The target is FagA protein from Aquabacterium, possibly one domain of it, and the binder is a nanobody; residues are numbered sequentially along each chain.

Target: MERWDFLAMRVRCALYPDDPRVIDQLFTMGGWLHDSGDACAWDVAHRTANVLMDTAEDTALPWQWRCQCLDQVARPLGVMQHIGRMSDAPPHMSSEYRRITQALVQRLSALEIHRESW
Starting binder: DVQLVESGGGLVQPGGSLRLSCAASGRYFDFQSFGWFRQAPGKAREFVVAINFLGKTRDAVSLEGRFTISRDNAKNTVYLQINSLRPEDTAVYYCASRVGFLLRGVPSPDYYDYWGQGTLVTVSS

Folding the sequences together gives this model.
């Protein structure tokens, strides 16, 4: 988790705004934490989605970085959707996924990034 | 990966109507934006209409509102309703999509990552 937190901070603070590979490193680290048993795949994916959304919503950060983070939010949501559809998923996982994505859609509809493009 | 399959093309008389379907496979449908493009023989691929993951639509102004896009997230399907068909609407119609929440550049073909094989619409008397 500490290494994941370092990568998340690099994303959240836009330390490398011209290099989207930091986002890929964050996903790779999340996979390693799950494979080693150090973190639940659902929890890591949910935290990753929130880091990307919080970054996209931060108007103090470079516009292009915010757009790249926003474009990557679908990846951790896809992981959560897959987990929720598994036959051994906790009974409430699908409804929790829907709750998370509904809340996220409201945040997306409020973002100023979309107003000029659509 | 996402796969898109168009259907519903065919021969239609001028003034008629036609509904095309685009079946999207895979996960992420709820997070995709979809566009319809068309390509007449010897011409560049042309933007027709798009729908984003929020359900908001945008159409090409030159098509005078004759083209309507809709989506059915329960069926993972996108539709194109074409009304008041004209001979110049004869083209191969392509469904395209992008996974993600960024919405800049929607009329450009470069915005879309995934494309179907197309369905031919022919308008003749």

Everything reported here, structures and outcomes alike, was computed by a structure prediction model, and none of it has been tested at the bench.

The first candidate carried three swaps: F53->Y in CDR2, and F101->Y and L103->V in CDR3. The starting design, which was the current lead, had no dependable predicted placement on the target, so the contacts of the old residues could not be read. With these swaps, the predicted affinity of the binder for the target fell. The new side chains had no trustworthy placement either, so the contacts do not explain the result. The two tyrosines added polar hydroxyls and the valine was smaller than leucine, but which of these mattered is open. The starting design stayed in the lead.

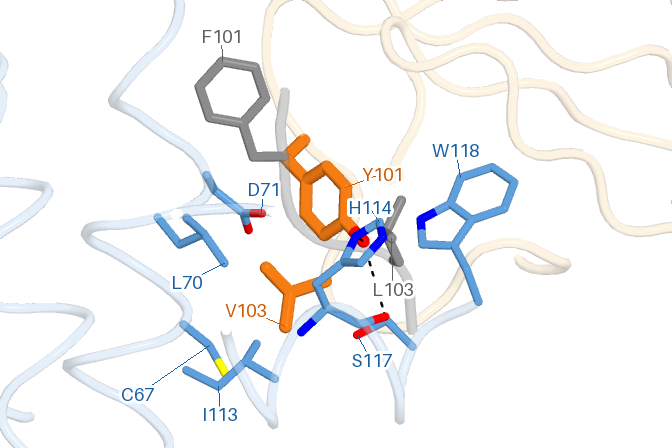
Close-up of F101->Y and L103->V, old side chains gray and new ones orange, with target residues C67, L70, D71, I113, H114, S117 and W118 in blue. Dashes in these pictures mark polar contacts in a single prediction; the discussion ignores those that don't recur across predictions.

The second candidate paired N52->D in CDR2 with F101->M in CDR3, again on the starting design, where neither old residue had a readable contact. Carrying N52->D and F101->M, the binder was, in relation to the current lead, impaired in predicted binding. No reliable placement emerged, so the reason stays unknown. One swap added a negative charge and the other replaced an aromatic ring with a flexible chain. The lead did not change.

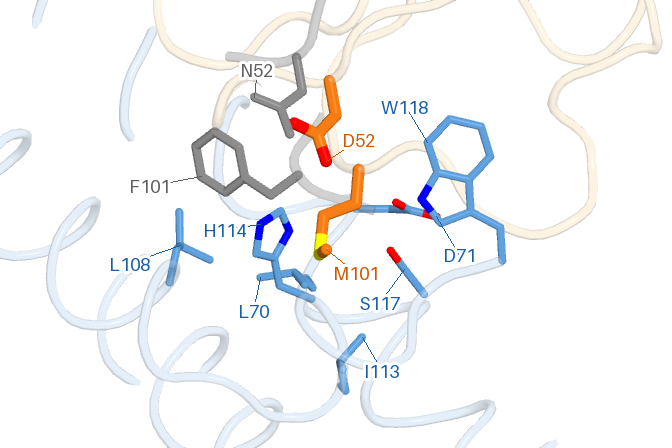
Close-up of F101->M and N52->D, with target residues L70, D71, L108, I113, H114, S117 and W118.

Next came two swaps in CDR1, F31->W and S33->I. The starting design still offered no readable contacts for F31 or S33. Summary for F31->W with S33->I: a predicted improvement, and this candidate became the current lead. The binder now had a readable placement. W31 lay against the target's A74, L77, Y97 and T101 and formed a hydrogen bond to Y97, while I33 had no lasting contact with the target. The likely reason is that tryptophan offers both a broad aromatic surface and a polar NH, where phenylalanine has only the ring. I33 may have helped indirectly, and the pair was not separated.

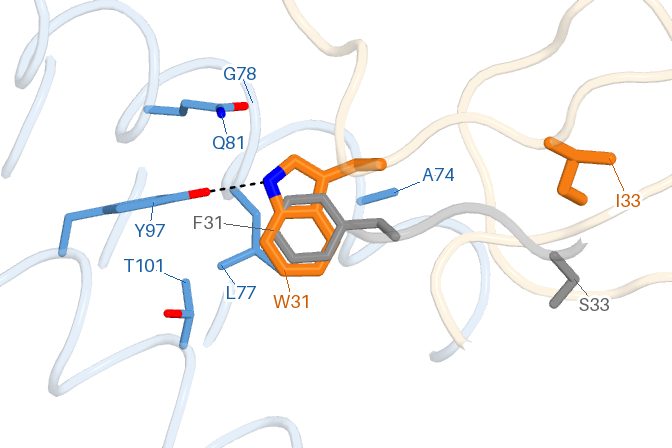
Close-up of F31->W and S33->I, with target residues A74, L77, G78, Q81, Y97 and T101.

The following candidate made three swaps on that lead: R27->E and W31->F in CDR1, and L102->I in CDR3. R27 had rested against H82 of the target, W31 had its contacts with A74, L77, Y97 and T101, and L102 touched C67 and D71 while its backbone hydrogen-bonded to D71. We scored the variant with all three; predicted verdict, detrimental. The placement became unreliable and no new contacts could be read. Losing the tryptophan's hydrogen bond, which phenylalanine cannot replace, may have contributed, though three changes were made at once. The lead was kept.

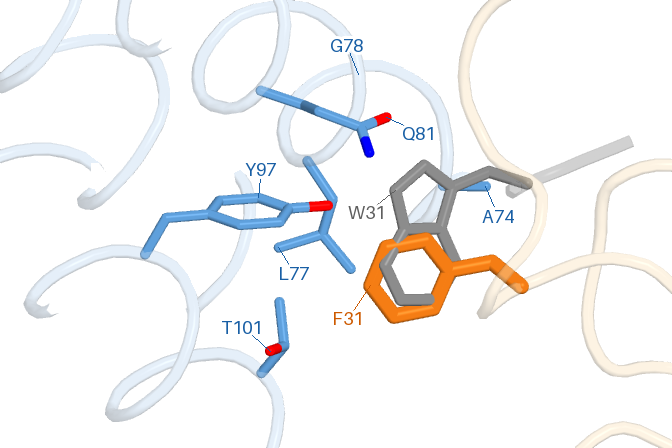
Close-up of W31->F, with target residues A74, L77, G78, Q81, Y97 and T101.

Two CDR1 swaps were then tried together, Y28->L and W31->L. In the current lead, Y28 sat against G78 and V79 of the target, and W31 held its patch around Y97. Carrying Y28->L and W31->L, the binder was predicted to attach to the target much less firmly. Again the placement was lost. Leucine is greasy but has no aromatic ring and no polar group, so both residues probably gave up surface and W31 its hydrogen bond. The lead stood.

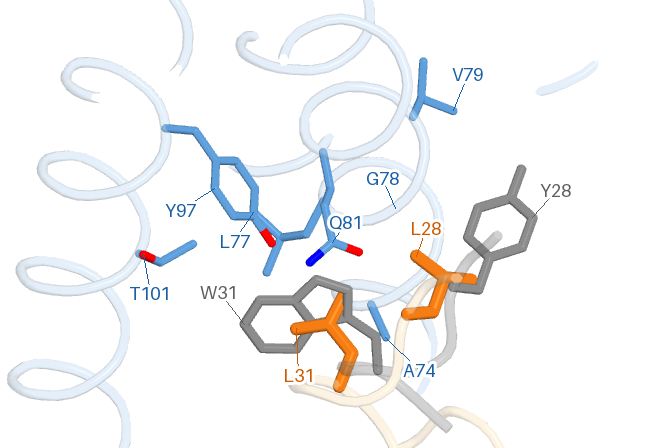
Close-up of Y28->L and W31->L, with target residues A74, L77, G78, V79, Q81, Y97 and T101.

Attention moved to CDR3 with F101->P and L102->D. F101 had lain against V73, A74 and W118 of the target, with its backbone hydrogen-bonded to D71; L102 touched C67 and D71 and also bonded to D71 through its backbone. Our model suggested that F101->P with L102->D strongly hinders recognition of the target. No trustworthy contacts remained. One plausible cause is charge: the new aspartate would bring a second negative group close to the target's D71. The proline's share cannot be told apart. The lead was unchanged.

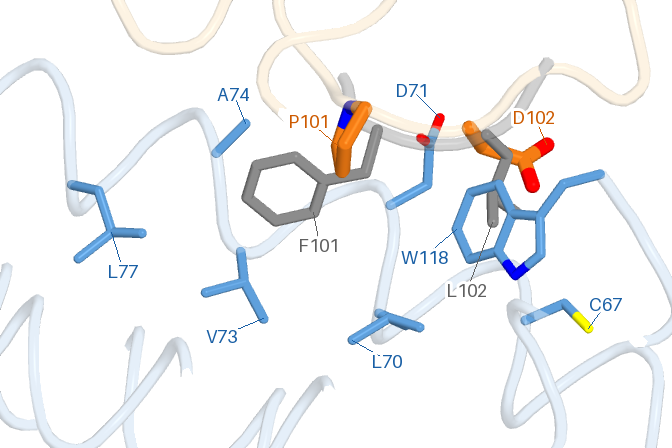
Close-up of F101->P and L102->D, the variant laid onto the earlier design's pose, with target residues C67, L70, D71, V73, A74, L77 and W118.

Another candidate combined Y28->Q in CDR1 with G100->I in CDR3. In the lead, Y28 covered G78 and V79, while G100 made only light contact with D71 and A74. With Y28->Q and G100->I, the predicted affinity of the binder for the target fell sharply. The placement could no longer be trusted. Glutamine lacks the aromatic ring of tyrosine, and isoleucine is far bulkier than glycine; either could have done the damage. The lead remained in place.

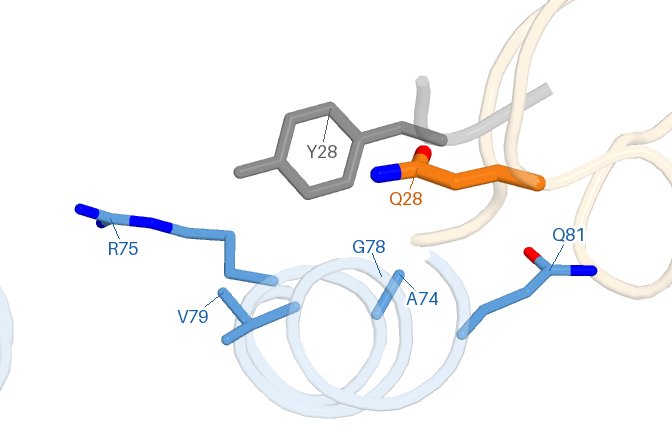
Close-up of Y28->Q, with target residues A74, R75, G78, V79 and Q81.

F101->Y was then paired with L102->P in CDR3. The old residues were the same two that had met the target around D71, F101 also reaching V73, A74 and W118, and L102 reaching C67. Carrying F101->Y and L102->P, the binder was, in relation to the current lead, impaired in predicted binding. This time contacts could be read. Y101 turned to L70 and H114, with a hydrogen bond to H114, and P102 only grazed S117 and W118. I33 and R58 gained contact with W118, and L103 with C67, but V99 lost A74 and R75, and R104 lost a hydrogen bond to Q64. The backbone bonds to D71 were gone from both swapped positions, which the new tyrosine bond apparently did not repay. The lead held.

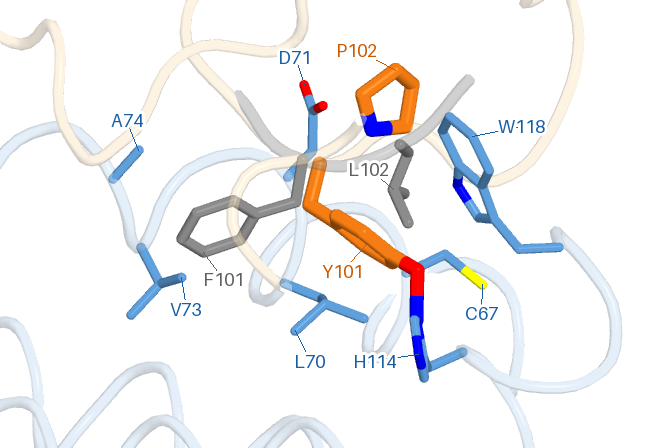
Close-up of F101->Y and L102->P, with target residues C67, L70, D71, V73, A74, H114 and W118.

The next pair was D30->R in CDR1 and L102->Y in CDR3. D30 had touched Q81 of the target and hydrogen-bonded to it; L102 had its contacts with C67 and D71. Summary for D30->R with L102->Y: a predicted setback. No reliable contacts were left to read. Arginine reverses the charge of aspartate, and tyrosine is larger and more polar than leucine, so either change could have disturbed the fit. The current lead stayed.

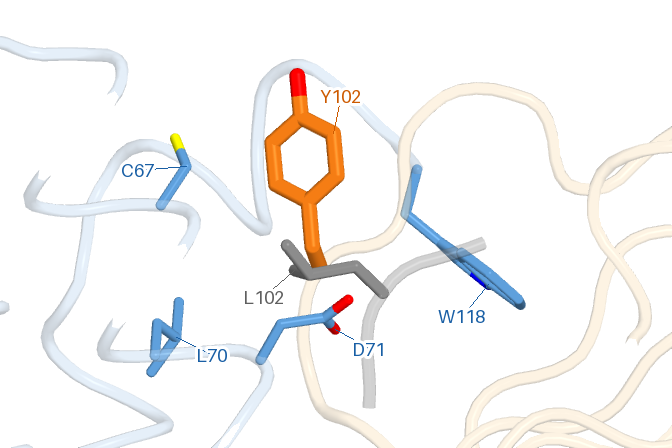
Close-up of L102->Y, with target residues C67, L70, D71 and W118.

Three swaps followed together: K56->R in CDR2, and F101->L and S108->T in CDR3. K56 and S108 had no lasting contact with the target, while F101 touched V73, A74 and W118 and bonded to D71 through its backbone. We scored the variant with all three; predicted verdict, strongly beneficial, and it became the current lead. L101 now formed a backbone-to-backbone hydrogen bond with D71 as well as a backbone bond to D71, and its side chain met D71, V73, A74 and L108. R56 reached W118, and T108 touched nothing lastingly. The added backbone bond is a likely contributor, but the three swaps were not tested apart.

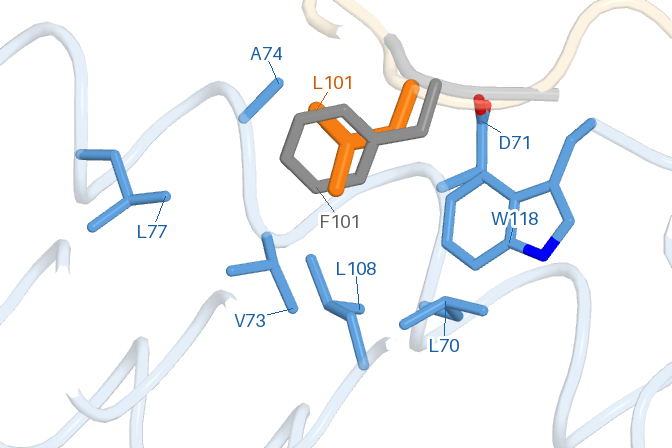
Close-up of F101->L, with target residues L70, D71, V73, A74, L77, L108 and W118.

On this new lead, both earlier CDR1 changes were undone: W31->F and I33->S. W31 still met A74, L77, Y97 and T101 and bonded to Y97; I33 had no steady partner. Carrying W31->F and I33->S, the binder was predicted to attach to the target much less firmly. The placement was lost once more. As before, phenylalanine cannot supply the hydrogen bond to Y97, and serine is smaller and more polar than isoleucine. The lead was retained.

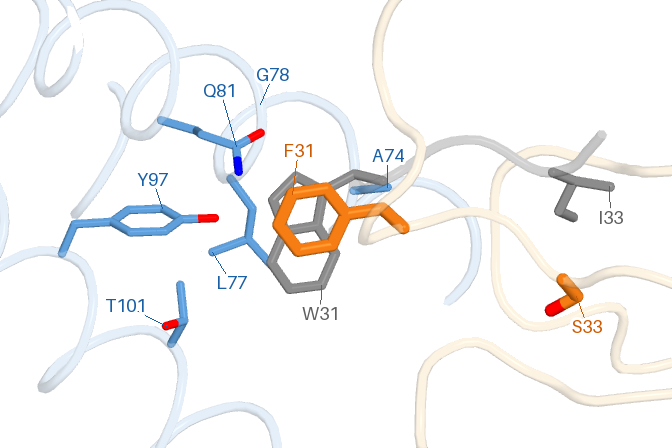
Close-up of W31->F and I33->S, with target residues A74, L77, G78, Q81, Y97 and T101.

Then two charged residues entered CDR3, L101->D and L102->K. L101 carried the backbone bonds to D71 and the contacts with V73, A74 and L108; L102 touched C67, L70, D71, S117 and W118 and bonded to D71 through its backbone. Our model suggested that L101->D with L102->K strongly hinders recognition of the target. The binder shifted on the surface. D101 bonded to H114 and W118, and K102 kept only its backbone bond to D71. I33, A50 and N52 gained contact with W118, while L103 lost W118 and R104 lost S117. Charged side chains probably suit this greasy patch poorly, even where new hydrogen bonds form. The lead did not move.

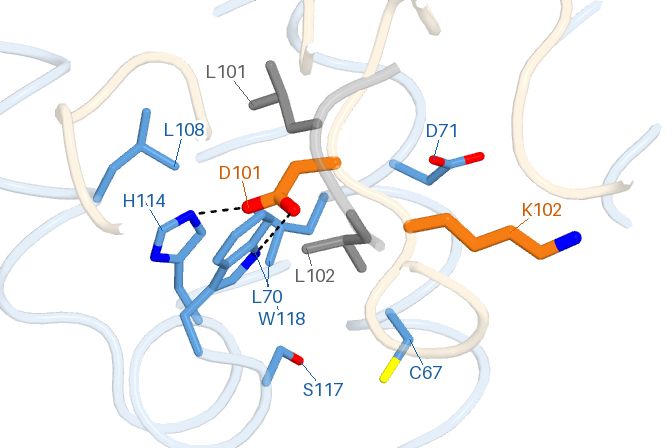
Close-up of L101->D and L102->K, with target residues C67, L70, D71, L108, H114, S117 and W118.

Y28->L returned, now with F53->Y in CDR2. In the current lead, Y28 lay against R75 and G78, and F53 against L108 and W118. With Y28->L and F53->Y, the predicted affinity of the binder for the target fell. L28 kept only a backbone hydrogen bond to R85, and Y53 had no lasting contact. F29 gained G78 and R56 formed a salt bridge with E112, but W31 lost Y97 and R104 lost S117. The loss of two aromatic contacts, one at each swapped position, may outweigh those gains. The lead carried on.

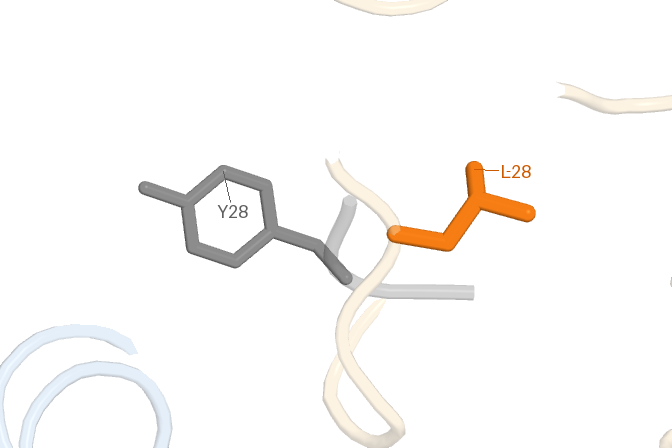
Close-up of Y28->L, the old binder laid onto the new pose, with no target residue close enough to be drawn.

Two more CDR3 swaps came together, V99->I and Y111->D. V99 rested against A74 and R75, and Y111 made slight contact with D71. Carrying V99->I and Y111->D, the binder was, in relation to the current lead, improved in predicted binding, and it took over as the lead. I99 touched the same two residues, and D111 had no steady contact. R104 moved from S117 to W118, while L103 lost W118. These contacts hardly explain the gain; isoleucine's slightly larger greasy side chain may fill its site better.

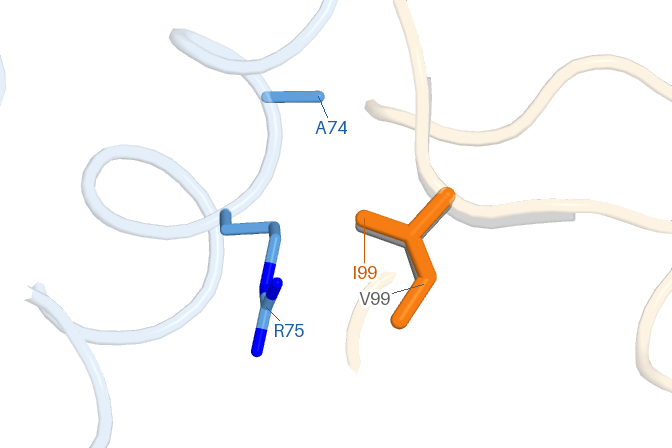
Close-up of V99->I, with target residues A74 and R75.

Position 99 was changed again, I99->A, alongside R27->Y in CDR1. I99 lay against A74 and R75, and R27 against H82. Summary for R27->Y with I99->A: a predicted setback. Y27 still met H82, but A99 only skimmed D71, Q72, A74 and R75. N52 and R56 gained W118 and R104 a hydrogen bond to Q64, while L101 lost side-chain contact with D71 and R104 lost W118. Alanine is probably too small to fill the space isoleucine had occupied. The lead was kept.

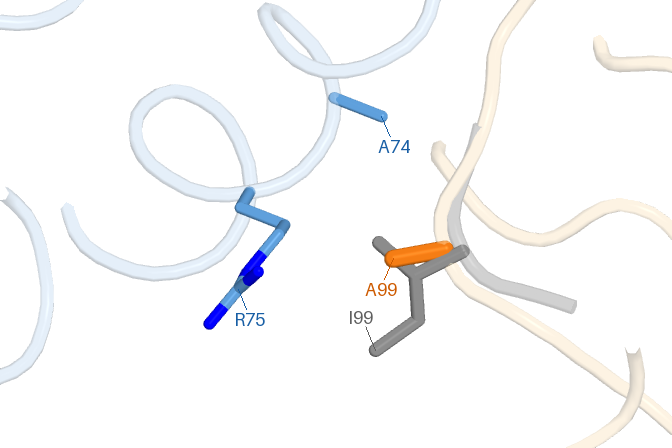
Close-up of I99->A, with target residues A74 and R75.

Two histidines went into CDR3, G100->H and L102->H. G100 had lightly touched D71 and A74; L102 had met C67, L70, D71 and W118, with its backbone bonded to D71. We scored the variant with both; predicted verdict, strongly detrimental. H100 bonded to the backbone of D71, and H102 bonded to D71 while touching C67 and S117. D30 gained a bond to Y97, W31 met V105 and I33 met W118. However, R98 lost its salt bridge with D71, and I99 lost A74 and R75. The bulk of histidine where glycine had been may have displaced these neighbors. The lead stood, and it finished as the overall best, predicted to bind far better than the starting design.

Final binder: DVQLVESGGGLVQPGGSLRLSCAASGRYFDWQIFGWFRQAPGKAREFVVAINFLGRTRDAVSLEGRFTISRDNAKNTVYLQINSLRPEDTAVYYCASRIGLLLRGVPTPDDYDYWGQGTLVTVSS

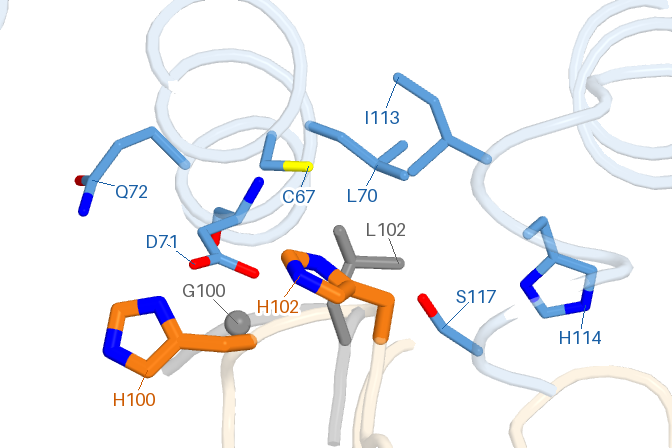
Close-up of G100->H and L102->H, with target residues C67, L70, D71, Q72, I113, H114 and S117.



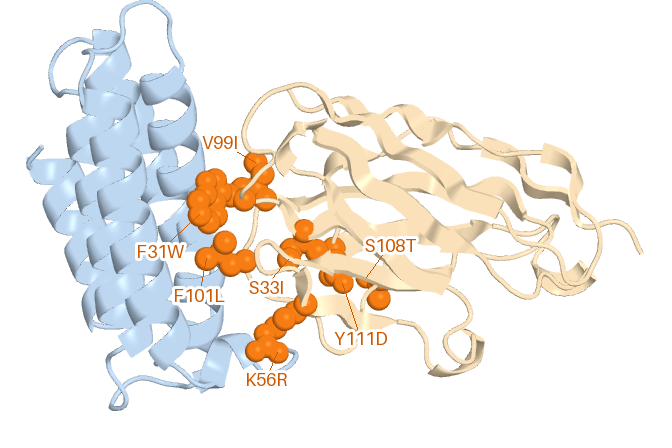
The whole final complex, target pale blue and binder pale orange, with the side chains that differ from the start as orange spheres.

Taken together, the predictions favor a binder that sets a greasy CDR3 around the target's D71 and an aromatic CDR1 along its neighboring helices. No swap was tested alone, so each lesson keeps some doubt. Position 31 favors tryptophan, which pairs broad contact with a hydrogen bond to Y97; phenylalanine and leucine appeared only in weaker candidates. Position 28 favors tyrosine over leucine or glutamine, and position 53 favors phenylalanine, against L108, over tyrosine. At 101, leucine looks best, joining backbone bonds to D71 with greasy contact at V73 and A74. At 102, leucine is favored, since isoleucine, tyrosine, proline, histidine and charged residues all came with losses. Position 99 seems to want isoleucine against A74 and R75, with alanine too small, and position 100 is best left as glycine. R98, which pairs with D71, and R104, which meets W118, were never varied but look worth keeping, as does D30 facing Q81. The things to avoid are negative charge at 101 or 102 near D71, bulk at 100, and trading a greasy contact for a new hydrogen bond on the assumption that the bond will pay for it.